# A minibinder against a bacterial PIG-L family deacetylase

A phenylalanine closes the target sequence, offering an aromatic ring on a loop beside a largely helical site. The target is a bacterial PIG-L family deacetylase, and the binder has 91 residues. All structures and effects here come from prediction, so real binding may differ.

Target sequence: MPLKSSTSPATPSTVPMKPTPTSPETGGLLVFGAHPDDIEFGCGAVVARETAAGVRAHFVVCSRGESGTHGAPEQRVAEATAAAKLLGASVEFVDLGGDAHLEYGVAQSLVLAAIVRRVRPRIVLSPTVVEAQHPDHAVVGRLVRDAARLARYGGVAELQALPAHAIDVLLQYAVTPDGEPAGIAPVLIDVSEKPVRDAWVAAMEAHASQMKTRNYIELQLTRARLNGLRAGAEHAIALFPAEPLVFDSLQSLRRSARRF

Starting binder: DDDDDDREENSKEFLIVLLRYLILMLESSDASYDAADRIIDAEEERYEFNPEYREMLRELKEEIRELASDGDPDRESLIELLKRRLERVKR

Modelled complex:
Amino acid sequence: MPLKSSTSPATPSTVPMKPTPTSPETGGLLVFGAHPDDIEFGCGAVVARETAAGVRAHFVVCSRGESGTHGAPEQRVAEATAAAKLLGASVEFVDLGGDAHLEYGVAQSLVLAAIVRRVRPRIVLSPTVVEAQHPDHAVVGRLVRDAARLARYGGVAELQALPAHAIDVLLQYAVTPDGEPAGIAPVLIDVSEKPVRDAWVAAMEAHASQMKTRNYIELQLTRARLNGLRAGAEHAIALFPAEPLVFDSLQSLRRSARRF
Amino acid sequence: DDDDDDREENSKEFLIVLLRYLILMLESSDASYDAADRIIDAEEERYEFNPEYREMLRELKEEIRELASDGDPDRESLIELLKRRLERVKR
């Protein structure tokens, strides 16, 4: 059973991608959250699935949880950093006015657009724009939608230092069913594989300050089971396209969710 | 009508999982009657082509309304109603 894990790696020839900027490689996953833990609880299983398949993932958390009942901001940042690492993702934090005070405006969209240009993702995940779950989620959802447009436009003066970038897909996540937009059919991502589920649970557990009085992990696993029933799988996560999805052929489709 | 048993069994499983979710939400957060009501409404809309499950959801909503007939139900009363319904469905 010896693998080809020999110590005889050929020195790889350098294949220059000379126009590649100093930013991370193109084609990854960029995930925005309003508060520490939003990403892990809302779509962490999807991230675990993608990173297990070798996709690079980066998180942008738009506050430090400053207005939350539990956990000092420094603790919340440390927990989110540990959770991102457990999911195989990197993370950064931005200040868009502070927890519960996130501002919606062009200045905030430009901050996020600069990150989109620097990271150069293929797919972006953000919260939905449905305010019933939490107003800050909706603000971030709207800001990311605007940021994706600003990142693409080559003539935006504030962003001239960073080459323009067009993402392929923007999908939105909710933490609870009441944050799901009406009238939009979700994409359901099967996250049933045990290593994916285990990484997801571990990432949620890293938010220890949020677990002291509530069983949020079982809540999210039960939500994923609810979506799994829709998908004909043990567990699934619903993601909501911000725009219609375009396919080159019907051959690219996998299968429909099961219906009742 | 040979498919009716499969549809009913799937609809019961959907209701069981939904009830578990609602109970967990109410026990684990500050969520209220209004949040539970919104989630049930969203579920009903999502399954517009599953009349058996939608009927179960309407029955659940009616039970909750009856609980609220003398004013807003407290959290514990709603949790107990949901737990009793869960026990009945699991039989």

The binder's first helix lies along the target helix bearing L219, T222, R225, L226 and L229. Its second helix faces target P177, D178 and R230, and the following loop meets that last phenylalanine, F260. Each candidate makes replacements in the incumbent, the best design so far, and is compared with it.

## Candidate 1

With L18E and L24F, predicted binding is greatly reduced. On the binder's first helix, L18 rests against target L226, and L24 against E218, L219 and T222. Glutamate only grazes L226, and phenylalanine only L219. A charge beside leucine and a bulkier side chain may both fit poorly. The starting design stays.

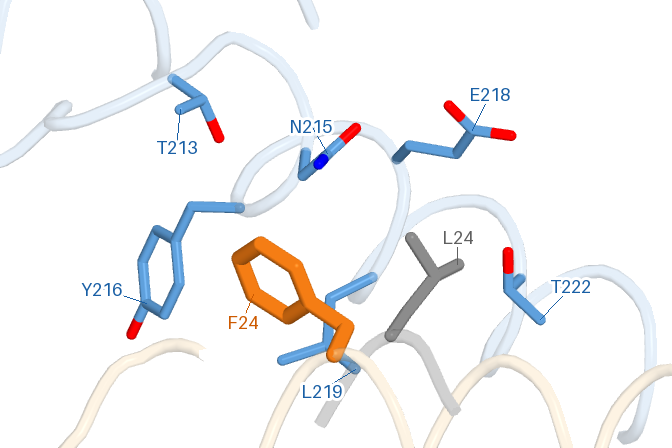
Binder L24F near target E218, L219 and T222, with the old side chain gray, the new one orange and target residues blue. In every panel, a dashed line is a polar contact in that particular model; the text goes by what most predictions agree on, which may be fewer bonds.

## Candidate 2

F14A and Y47H leave predicted binding essentially unchanged. Alanine on the first helix loses target L229 but still touches F260, as does histidine on the second. Neither original ring appears essential here. The pair is not kept.

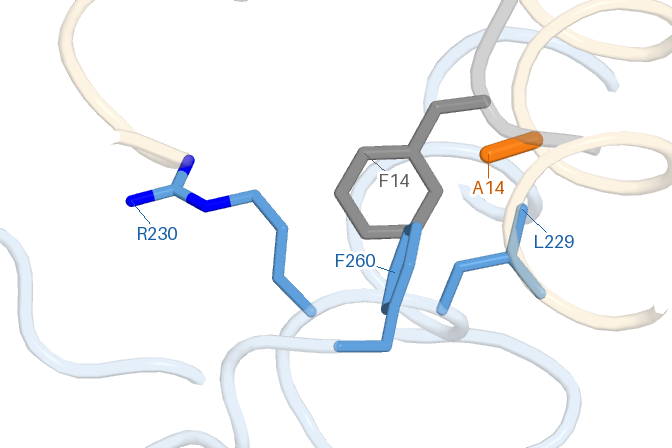
Binder F14A with target L229, R230 and F260.

## Candidate 3

The modelled interaction gets weaker with L18R and N50H. Arginine still lies against target L226, though it brings charge to a nonpolar contact. In the binder's loop, N50 packs against target F260 and shares a backbone hydrogen bond with it, whereas histidine makes no lasting contact. New contacts elsewhere with target L226 and R259 evidently do not compensate.

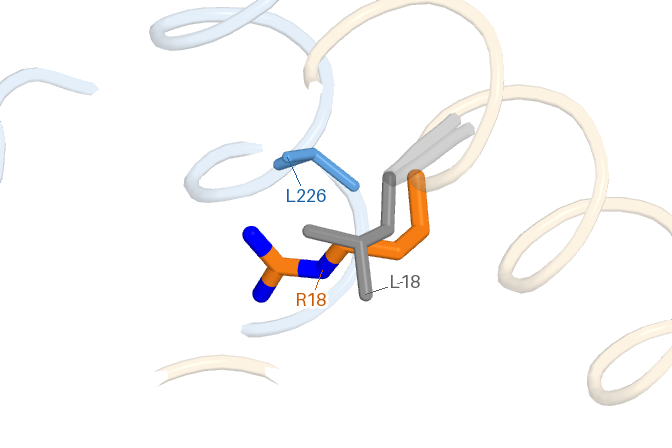
Binder L18R beside target L226.

## Candidate 4

F14M, A35N and E48G together are predicted to bind about as well as the incumbent. Methionine trades target F260 for L226, asparagine on the second helix hydrogen-bonds to target D178, and loop position 48 stays clear of the interface. The binder shifts, gaining a salt bridge from its E43 to target R230 but losing one from its E13 to R225. These exchanges may cancel, and the incumbent stands.

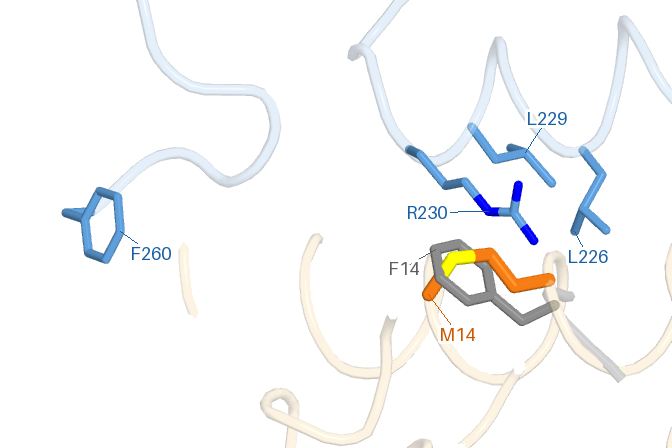
Binder F14M with target L226, L229, R230 and F260.

## Candidate 5

The candidate carrying R20E, Y21W and R46Q is predicted to bind worse. On the first helix, glutamate gains a salt bridge to target R225, while tryptophan adds L226 to tyrosine's contacts with P177, L219, T222 and R223. On the second, glutamine gives up the salt bridge to target E180 but hydrogen-bonds to R230, removing a pairing of like charges. These mostly attractive contacts do not explain the decline.

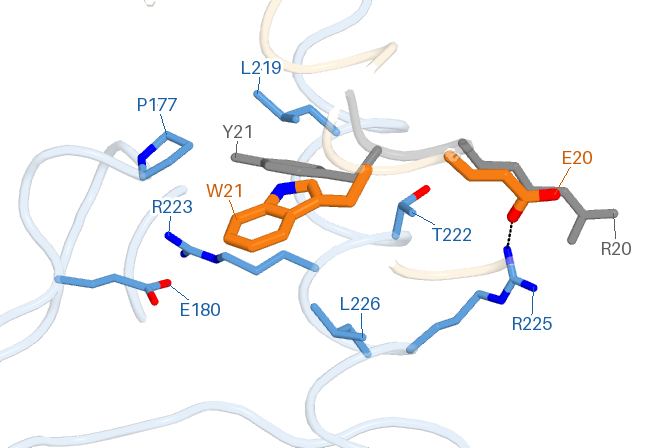
Binder Y21W and R20E with target P177, L219, T222, R223, R225 and L226.

## Candidate 6

With L18F, Y21L and S28E, predicted binding is improved. Phenylalanine keeps a nonpolar surface against target L226. Leucine lets go of target L219 but retains P177, T222 and R223, so an aromatic ring seems unnecessary there.

At the end of the first helix, serine's backbone hydrogen bond to target Y216 gives way to glutamate lying along R214 and N215 and bonding to the N215 backbone. No replacement can be credited alone, and all three pass into the new incumbent.

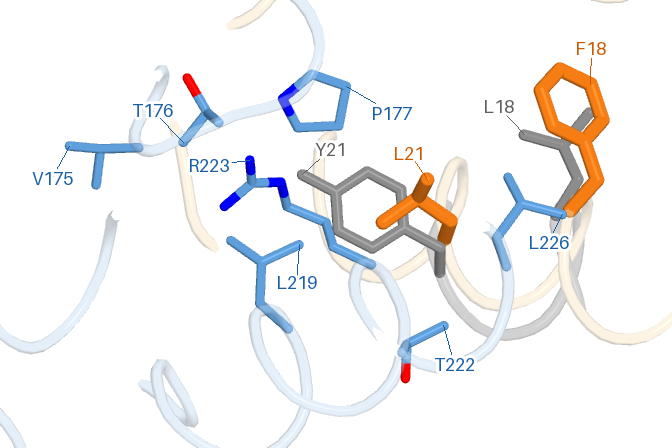
Binder Y21L and L18F with target P177, L219, T222, R223 and L226.

## Candidate 7

L24F and Y47I make the modelled interaction weaker. This time phenylalanine keeps leucine's contacts with target E218, L219 and T222. Binder Y47 now lies against target R230, a contact isoleucine loses, and binder R46 stops packing there too. That loosening may be the cost, although both candidates containing L24F have fared worse.

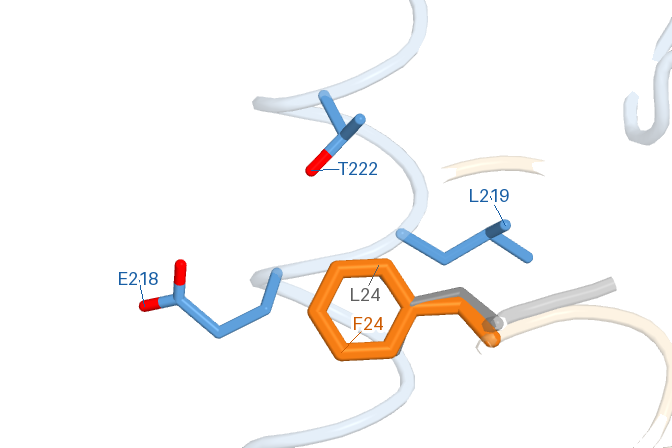
Binder L24F with target E218, L219 and T222.

## Candidate 8

Predicted binding is about the same after D5E, V17T and I39V. Position 5 stays away from the target. Threonine, branched like valine and similar in size, preserves the first helix's contacts with target R225, L226 and L229. Valine on the second helix still reaches target P177 and D178. Similar shapes seem to suffice, but none is adopted.

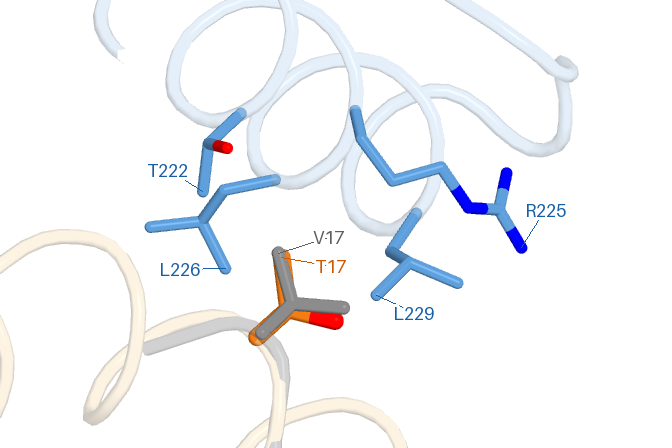
Binder V17T with target T222, R225, L226 and L229.

## Candidate 9

R20N and R38Y reduce predicted binding. Like arginine, asparagine only brushes target T222. On the second helix, R38 has just a glancing contact with target A132, while tyrosine packs against V130 and D178 and hydrogen-bonds to the E180 backbone. The added contacts leave the result unexplained, though removing two positive charges might matter near these acidic residues.

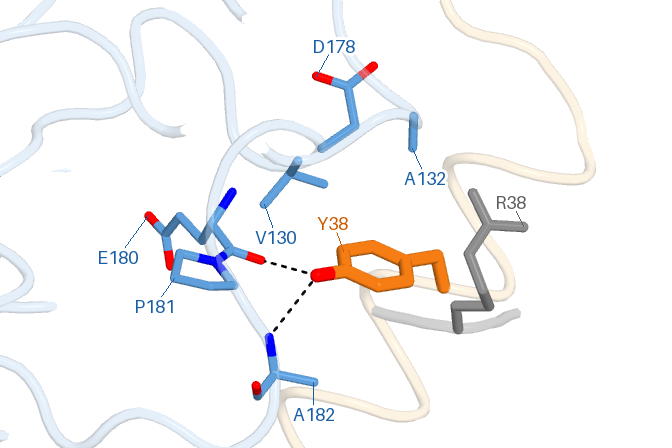
Binder R38Y with target V130, A132, D178 and E180.

## Candidate 10

E13M, S29T and A35Q bring no real change in predicted binding. Methionine on the first helix keeps target L229 but loses the R225 salt bridge, which may therefore be dispensable. In the loop after that helix, serine barely reaches target R214, whereas threonine settles against T176. Glutamine makes fuller contact with target D178 than alanine does. The incumbent remains.

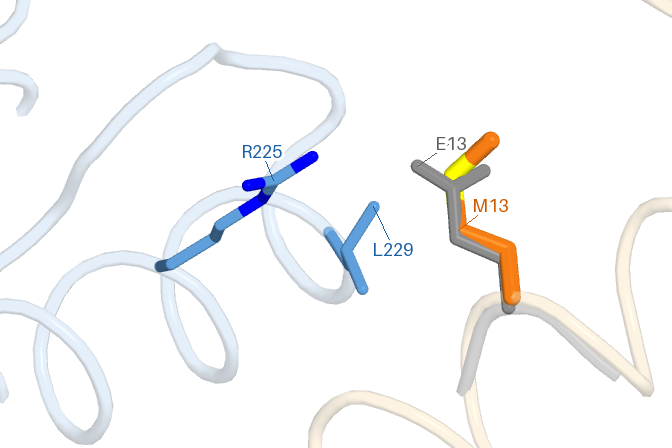
Binder E13M with target R225 and L229.

## Candidate 11

The modelled interaction becomes much weaker with E13Q, E43F and R46A. Glutamine loses the salt bridge to target R225, but that loss is tolerated in candidate 10, so suspicion falls on the second helix. There phenylalanine packs more fully against target L226 but removes a negative charge near R230. Alanine loses the salt bridge to target E180 and most contact with R230, from which binder F14 also withdraws. Less support around that arginine is a plausible cause.

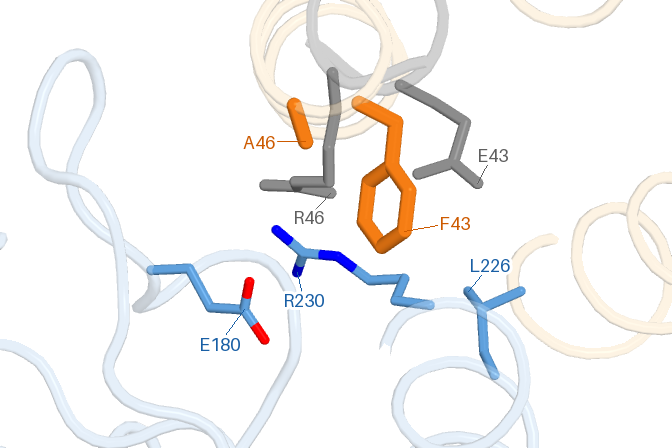
Binder R46A and E43F with target E180, L226 and R230.

## Candidate 12

With V17A, L24V and S29A, the design is predicted to bind worse. Alanine at 17 retains only target L226, losing R225 and L229, and the salt bridge from binder E13 also goes. Valine keeps leucine's three partners, and position 29 stays marginal. Since threonine is tolerated at 17, lost bulk there is a reasonable suspect, despite new packing elsewhere on target F260.

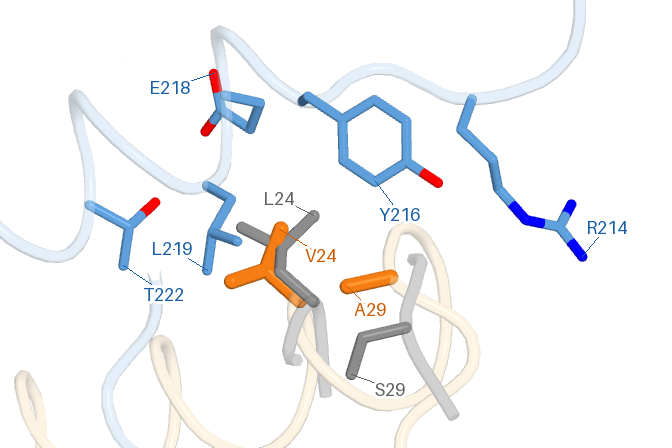
Binder L24V and S29A with target R214, Y216, E218, L219 and T222.

## Candidate 13

N10L and S29T make the modelled interaction stronger. Early in the first helix, asparagine has no stable partner, whereas leucine lays a nonpolar side chain against target F260. Binder Y47 and N50 also engage that residue, N50 with a hydrogen bond to its backbone. Threonine again meets target T176. S29T brings no net gain in candidate 10, which points toward N10L without isolating it. Both are carried forward.

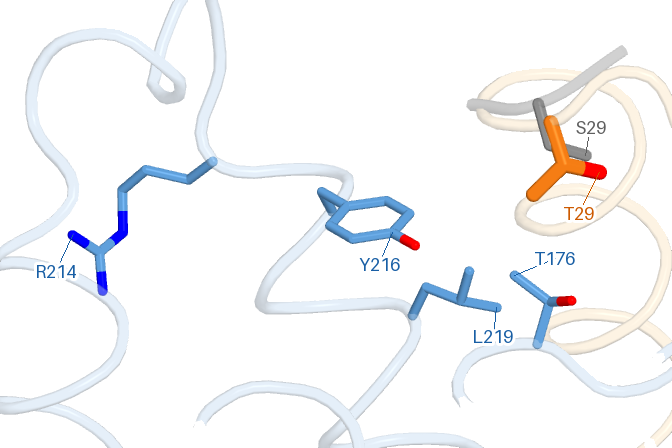
Binder S29T with target T176, R214, Y216 and L219.

## Candidate 14

I39V and F49W leave predicted binding much as it is. Valine touches target D178 as well as P177. In the binder's loop, tryptophan covers target R259 and F260, where phenylalanine only skims R259. Binder L24 loses target N215 and binder T29 loses T176, perhaps offsetting the gains. Neither replacement is kept.

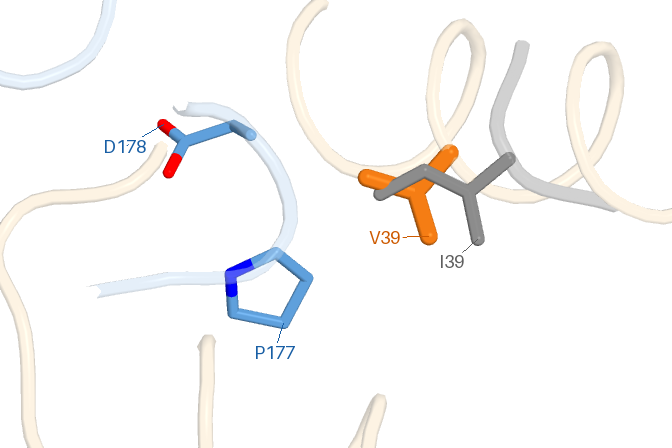
Binder I39V with target P177 and D178.

## Candidate 15

For F14M and I39V, predicted binding is again about unchanged. Binder F14 touches target L226, L229, R230 and F260, while methionine keeps only L229. Valine adds target D178, and binder R46 regains its salt bridge to E180, which may help balance the losses. The incumbent holds.

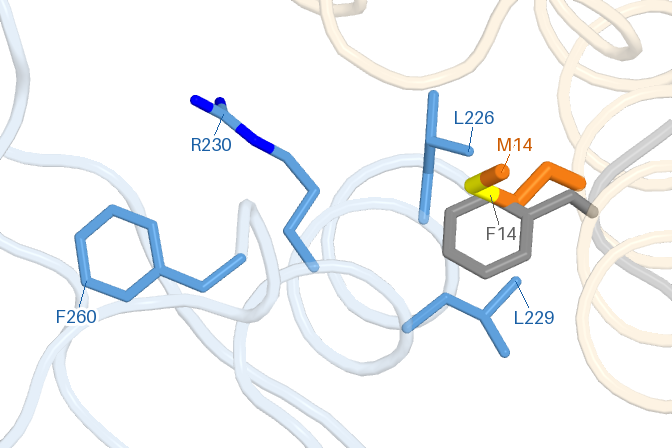
Binder F14M with target L226, L229, R230 and F260.

## What the predictions favor

The best design is candidate 13, carrying N10L, L18F, Y21L, S28E and S29T. It is predicted to bind far better than the start, with a confidently modelled interface.

Final binder: DDDDDDREELSKEFLIVFLRLLILMLEETDASYDAADRIIDAEEERYEFNPEYREMLRELKEEIRELASDGDPDRESLIELLKRRLERVKR

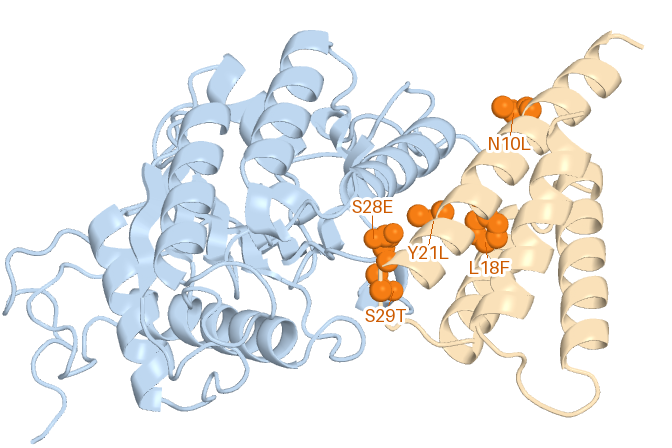
The final complex, target pale blue and binder pale orange, with side chains that differ from the start as orange spheres.

The predictions favor a largely nonpolar face on the binder's first helix. That means valine-sized bulk at 17 against target R225, L226 and L229, leucine at 21 against P177, T222 and R223, and leucine at 24 against E218, L219 and T222. Beyond these, binder E28 hydrogen-bonds to target N215, and T29 rests on T176.

Target F260 is best surrounded, here by binder L10, F14, Y47 and Y53, with N50 bonding to its backbone. Beside target R230, the favored arrangement keeps binder E43 as a salt-bridge partner and the long R46 side chain, despite its like charge. Positions 13, 14 and 39 tolerate some variation.

Candidates fare worse with charge at 18, phenylalanine or valine at 24, alanine at 17, histidine at 50, or R20 or R46 replaced. Each comes with other changes, so these are cautions rather than rules. Extra contacts alone do not reliably improve predicted binding.